Substitutions in a nanobody modelled against a GCN5 family acetyltransferase

The target was a GCN5 family acetyltransferase from the Burkholderia cepacia complex, or possibly one domain of it. The site lay mostly in the C-terminal part of the chain, across several strands and their neighbouring loops and helices.

Target sequence: MHFRSAVVSDLASIEELLRINGLPTEGVAEHMTNFVVAEELSAVVGCGGIEYYDNFALIRSVAVAEHARGSGLGKSIVSHLLTACRAHAVQSVCLLTTTAEEYFAGLGFVRVARHEVPPSLLASSQFQGVCPGSATAMLMAL

Starting nanobody (VHH) sequence: QVQLVESGGGLVQAGGSLRLSCAASGSTSNIIFMGWYRQAPGKQRELVAAILSSGRINYADSVKGRFTLSRDNAKNTVYLQMNSLKPEDTAVYYCNVLVGRSYWGQGTQVTVSS

All structures and binding outcomes were computational predictions, and none was measured. Each variant was built on, and compared with, the best design so far, termed the incumbent. Numbering ran sequentially along each chain and followed no antibody scheme.

1. The first variant had valine in place of Gly100, in CDR3 of the starting nanobody, which had no reliable modelled position on the target. The substitution was predicted to be deleterious and was discarded. The variant also lacked a reliable position, so contacts offered no explanation.

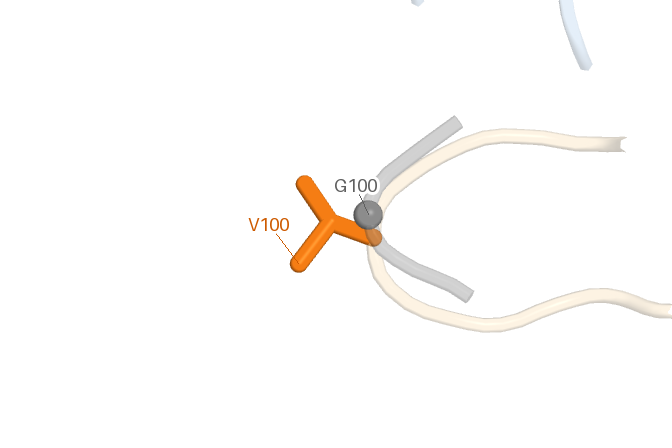
Valine in place of Gly100, with no target residue near enough to draw; close-ups show old side chains in gray, new ones in orange and target residues in blue. These views use one predicted model apiece and draw its polar contacts as dashes; some don't hold up in repeat predictions, and the text doesn't count them.

2. Glutamine was put in place of Asn58, a CDR2 residue with no assignable contacts. This was predicted to be beneficial and was kept. The nanobody now adopted a defined position, with Gln58 hydrogen-bonding to the backbone of target Phe109 and Arg111 and to the Arg111 side chain, while resting against Val110. The extra methylene probably let the amide reach this loop.

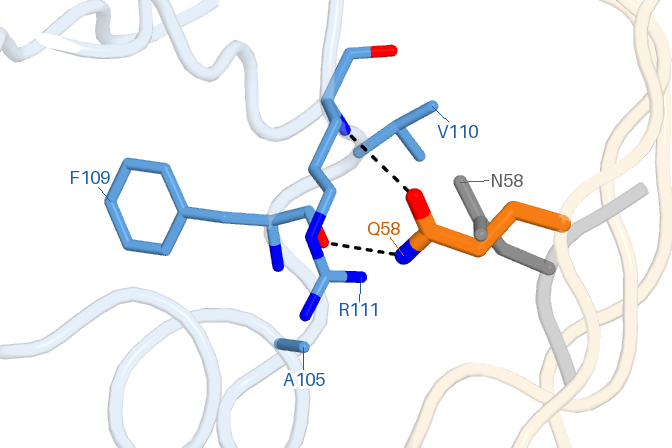
Glutamine in place of Asn58, with target Ala105, Phe109, Val110 and Arg111.

3. Serine was tried in place of Gly100, which now grazed target Asn55, Phe56 and Gln91. The variant was predicted to be strongly beneficial and became the incumbent. Serine brushed the same residues just as lightly, leaving the gain unexplained by contacts. It may have steadied CDR3 without the branched bulk of valine, although valine had been tested in a different background.

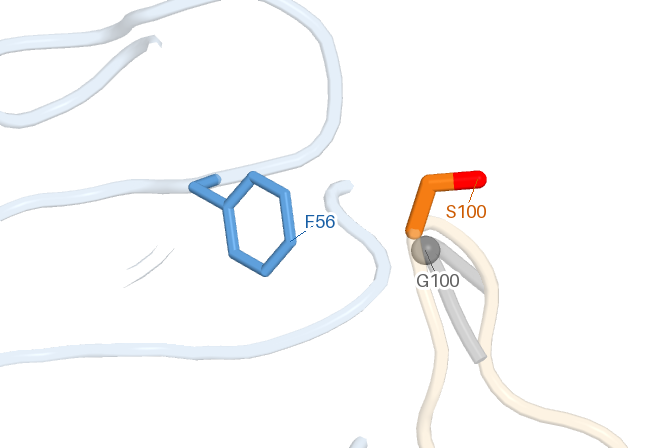
Serine in place of Gly100, with target Phe56.

4. Isoleucine went in place of Asn96, a CDR3 residue in marginal contact with target Ala141. The substitution was predicted to be beneficial and was retained. Ile96 packed against Ala141 while binder Phe33 lost that contact, and new hydrogen bonds joined binder Tyr37 to the target Gly108 backbone and binder Ser102 to target Gln91. A nonpolar side chain probably suited the alanine methyl group better than an amide did.

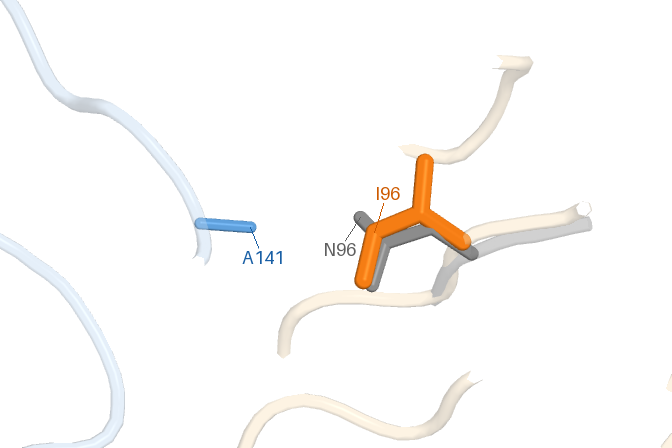
Isoleucine in place of Asn96, with target Ala141.

5. Asparagine was introduced in place of Phe33, whose CDR1 ring lay against target Val110. Predicted to be strongly deleterious, the variant was rejected. The nanobody no longer had a dependable placement, suggesting that a small polar residue could not replace the ring as a hydrophobic anchor.

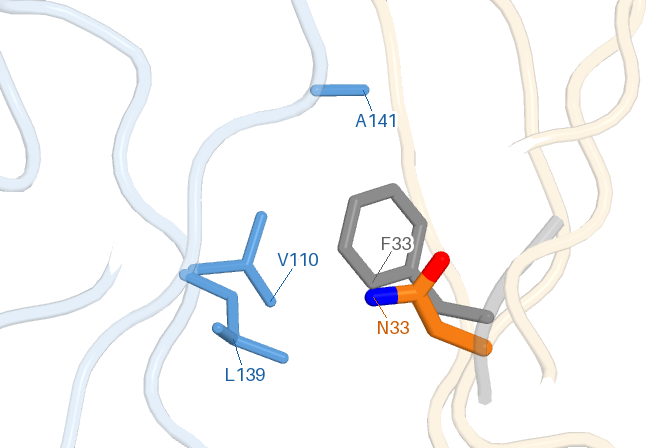
Asparagine in place of Phe33, with target Val110, Leu139 and Ala141.

6. This variant had isoleucine in place of Gln58, which hydrogen-bonded to target Phe109 and Arg111 and touched Val110. It was predicted to be strongly deleterious, and the incumbent stood. Isoleucine kept only the Val110 contact. Binder Leu47 and Ala50 left target Gly108 and Val110, respectively, and binder Arg45 approached the like-charged target Arg86. Losing the amide's hydrogen bonds probably let the interface shift.

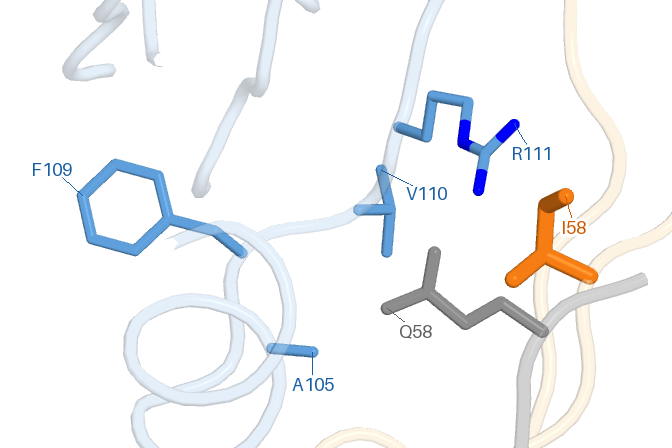
Isoleucine in place of Gln58, with target Ala105, Phe109, Val110 and Arg111.

7. Two substitutions came together: threonine in place of Leu52, which lay against target Val112 from CDR2, and glycine in place of Val99, which grazed target Phe56 from CDR3. The pair was predicted to be beneficial, and both were carried forward. Neither new residue made more than slight contact, but binder Ser53 gained hydrogen bonds to target Glu116 and binder Phe33 reached target Leu139, while Gln58 left target Val110. Smaller residues may have let the loops settle closer, though neither substitution could be credited alone.

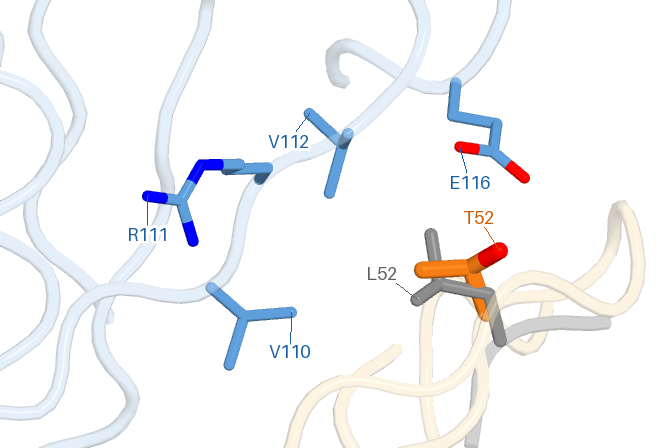
Threonine in place of Leu52, with target Val110, Arg111, Val112 and Glu116.

8. Leucine was put in place of Ala50, a CDR2 residue touching target Val110. The prediction was deleterious, so alanine stayed. Leucine also touched Val110, but binder Leu47 lost that contact, binder Leu98 left target Leu139, and Gln58 lost its bond to the target Arg111 side chain. The added bulk probably crowded an already occupied space.

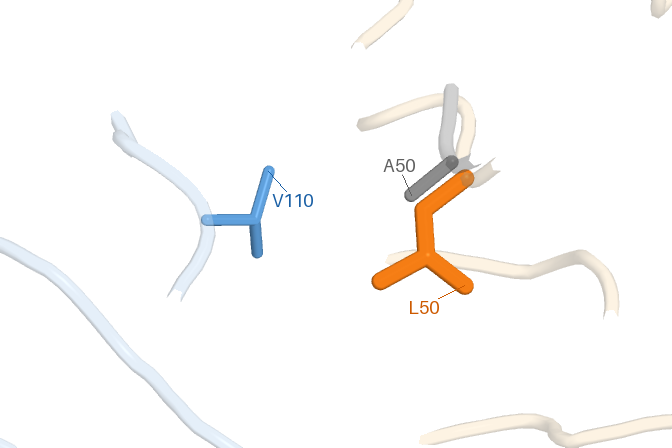
Leucine in place of Ala50, with target Val110.

9. Glycine was tested in place of Ser54, which hydrogen-bonded from CDR2 to target Glu116 through both backbone and side chain. The substitution was predicted to be neutral and was not adopted. The backbone bond persisted, and a new bond from binder Thr52 to Glu116 may have compensated for the missing hydroxyl.

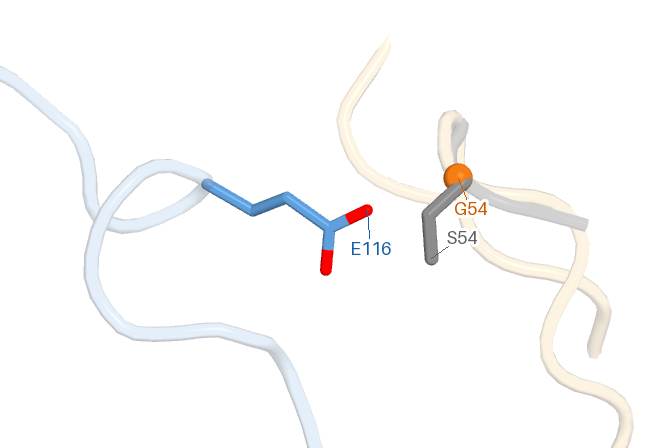
Glycine in place of Ser54, with target Glu116.

10. Glycine was next put in place of Ser53, which bonded to target Glu116 in the same two ways. This was predicted to be neutral, leaving the incumbent unchanged. Gly53 kept the backbone bond. Either hydroxyl thus appeared dispensable on its own, perhaps because the main chain and the remaining serine satisfied the carboxylate.

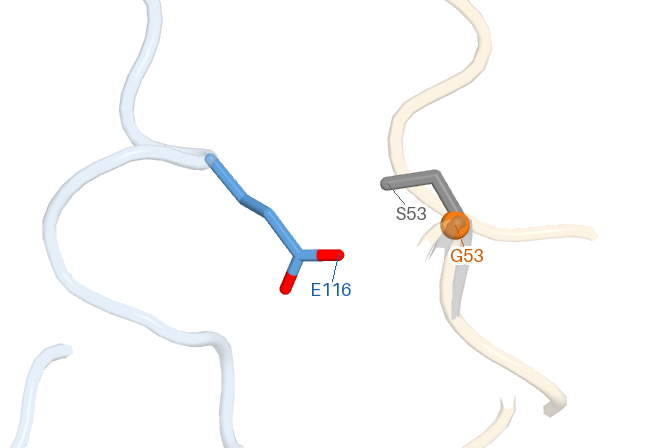
Glycine in place of Ser53, with target Glu116.

11. Leucine went in place of Gln58, still hydrogen-bonded to target Phe109 and Arg111. The variant was predicted to be deleterious and was dropped. Leucine rested on Val110 and Arg111 but formed no hydrogen bonds. As with isoleucine, nonpolar contact apparently could not replace an amide paired with exposed target backbone.

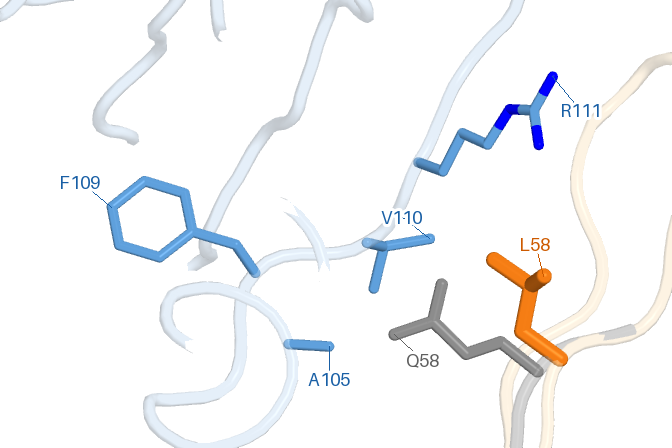
Leucine in place of Gln58, with target Ala105, Phe109, Val110 and Arg111.

12. Glutamine was tried in place of Ser102, a CDR3 residue that lay against target Gln91 and bonded to its backbone and side chain. Serine was retained, as the substitution was predicted to be deleterious. Gln102 reached the target Leu142 backbone but lost the side-chain-to-side-chain bond with Gln91. Binder Ser100, Arg101 and Trp104 lost contacts with target Asn55, Gln91 and Leu142, respectively, suggesting that the longer side chain displaced its neighbours.

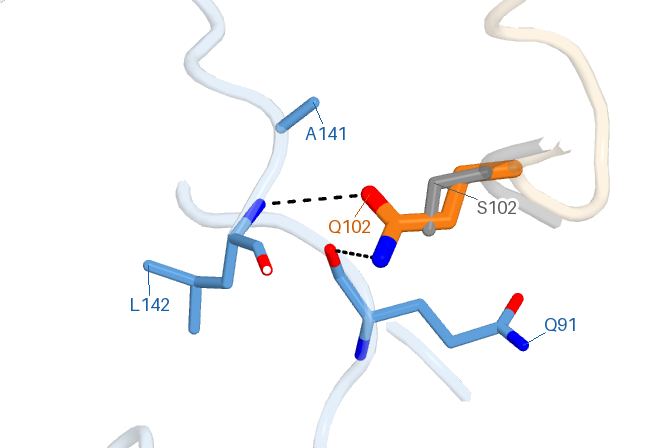
Glutamine in place of Ser102, with target Gln91, Ala141 and Leu142.

13. Aspartate in place of Arg56 was combined with lysine in place of Ser102. Arg56, in CDR2, lay against target Arg111 and bonded to its backbone despite their like charges, while Ser102 engaged target Gln91. The pair was predicted to be strongly deleterious and was rejected. Asp56 made no stable target contact, and Lys102 reached target Leu142 but lost the serine hydroxyl's bonds to Gln91. Binder Gln58 also lost its bond to the target Phe109 backbone. Aspartate may have been too short to exploit its opposite charge, and lysine too long for its site, but their effects were not separated.

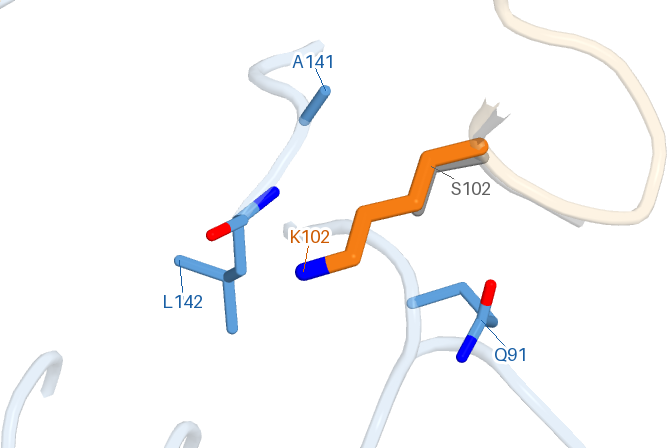
Lysine in place of Ser102, with target Gln91, Ala141 and Leu142.

14. Proline was introduced in place of Ala50, beside target Val110. The predicted effect was neutral, and alanine remained. Proline kept the contact, its compact ring probably fitting where leucine had not. Gln58 again lost its bond to the target Arg111 side chain, suggesting that this bond mattered less than those to the backbone.

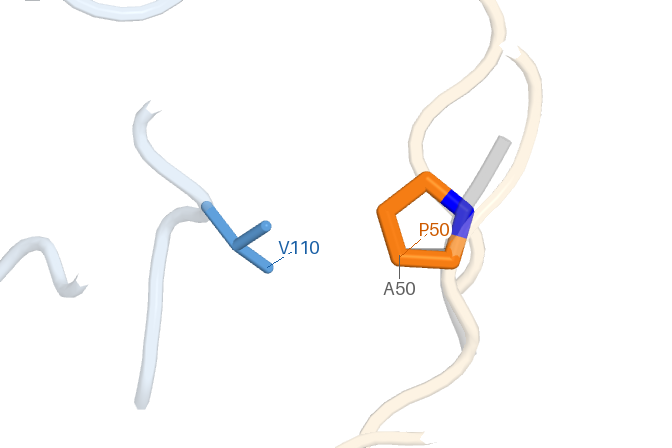
Proline in place of Ala50, with target Val110.

15. Lysine was put in place of Arg101, a CDR3 residue lying against target Gln91. This was predicted to be neutral and was not taken up. Lysine made the same contact, so the guanidinium group appeared unnecessary when another long, basic side chain was present.

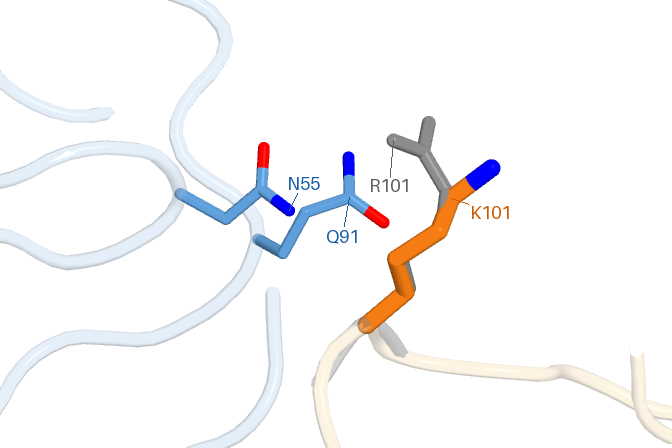
Lysine in place of Arg101, with target Asn55 and Gln91.

16. Methionine in place of Phe33 was paired with tryptophan in place of Arg56. Phe33 spanned target Val110 and Leu139, and Arg56 lay against target Arg111 and bonded to its backbone. The variant was predicted to be deleterious and was set aside. Met33 touched Val110 but not Leu139, and Trp56 rested on Arg111 without the hydrogen bond. Either loss could have contributed.

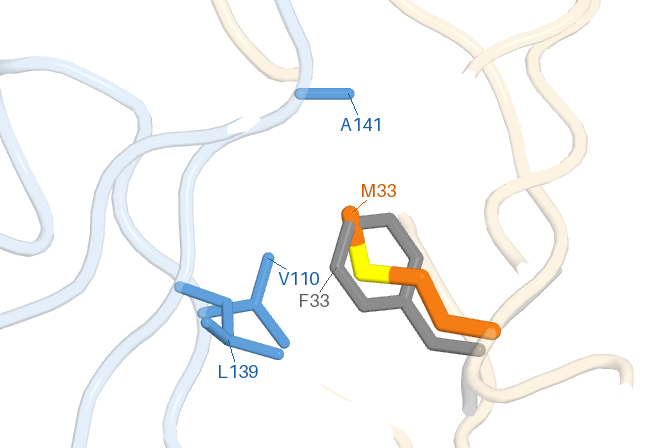
Methionine in place of Phe33, with target Val110, Leu139 and Ala141.

The best design overall was variant 7, which differed from the start by Thr52, Gln58, Ile96, Gly99 and Ser100. Its interface was modelled with confidence, and its predicted binding was far better than that of the starting nanobody.

Final sequence: QVQLVESGGGLVQAGGSLRLSCAASGSTSNIIFMGWYRQAPGKQRELVAAITSSGRIQYADSVKGRFTLSRDNAKNTVYLQMNSLKPEDTAVYYCIVLGSRSYWGQGTQVTVSS

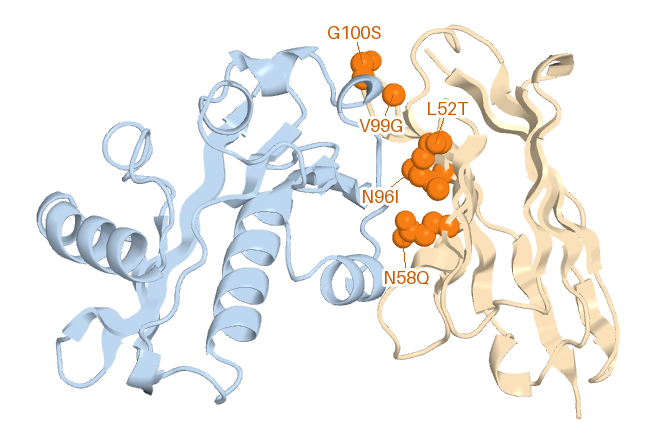
The final complex, with the target in pale blue, the binder in pale orange and side chains that differ from the start as orange spheres.

The predictions favored a hydrophobic centre edged by hydrogen bonds. Target Val110, Leu139 and Ala141 were best matched by an aromatic ring at binder position 33, a compact residue at 50 and isoleucine at 96, with binder Ile32, Leu47, Leu98 and Trp104 adding surrounding contact. The target backbone from Gly108 to Arg111 was served by polar partners: binder Tyr37, Arg56 and especially Gln58. Target Glu116 accepted backbone bonds from binder positions 53 and 54, either of which tolerated glycine. Near target Asn55 and Gln91, serine was favored at 100 and 102, while 101 took arginine or lysine. Thr52 and Gly99 were favored as a pair.

The predictions argued against a small polar residue at 33, a bulky one at 50, aliphatic residues at 58 and long side chains at 102, and against valine at 100 in the starting background. They gave no support to replacing Arg56 merely because it faced another arginine, although it was changed only alongside other substitutions.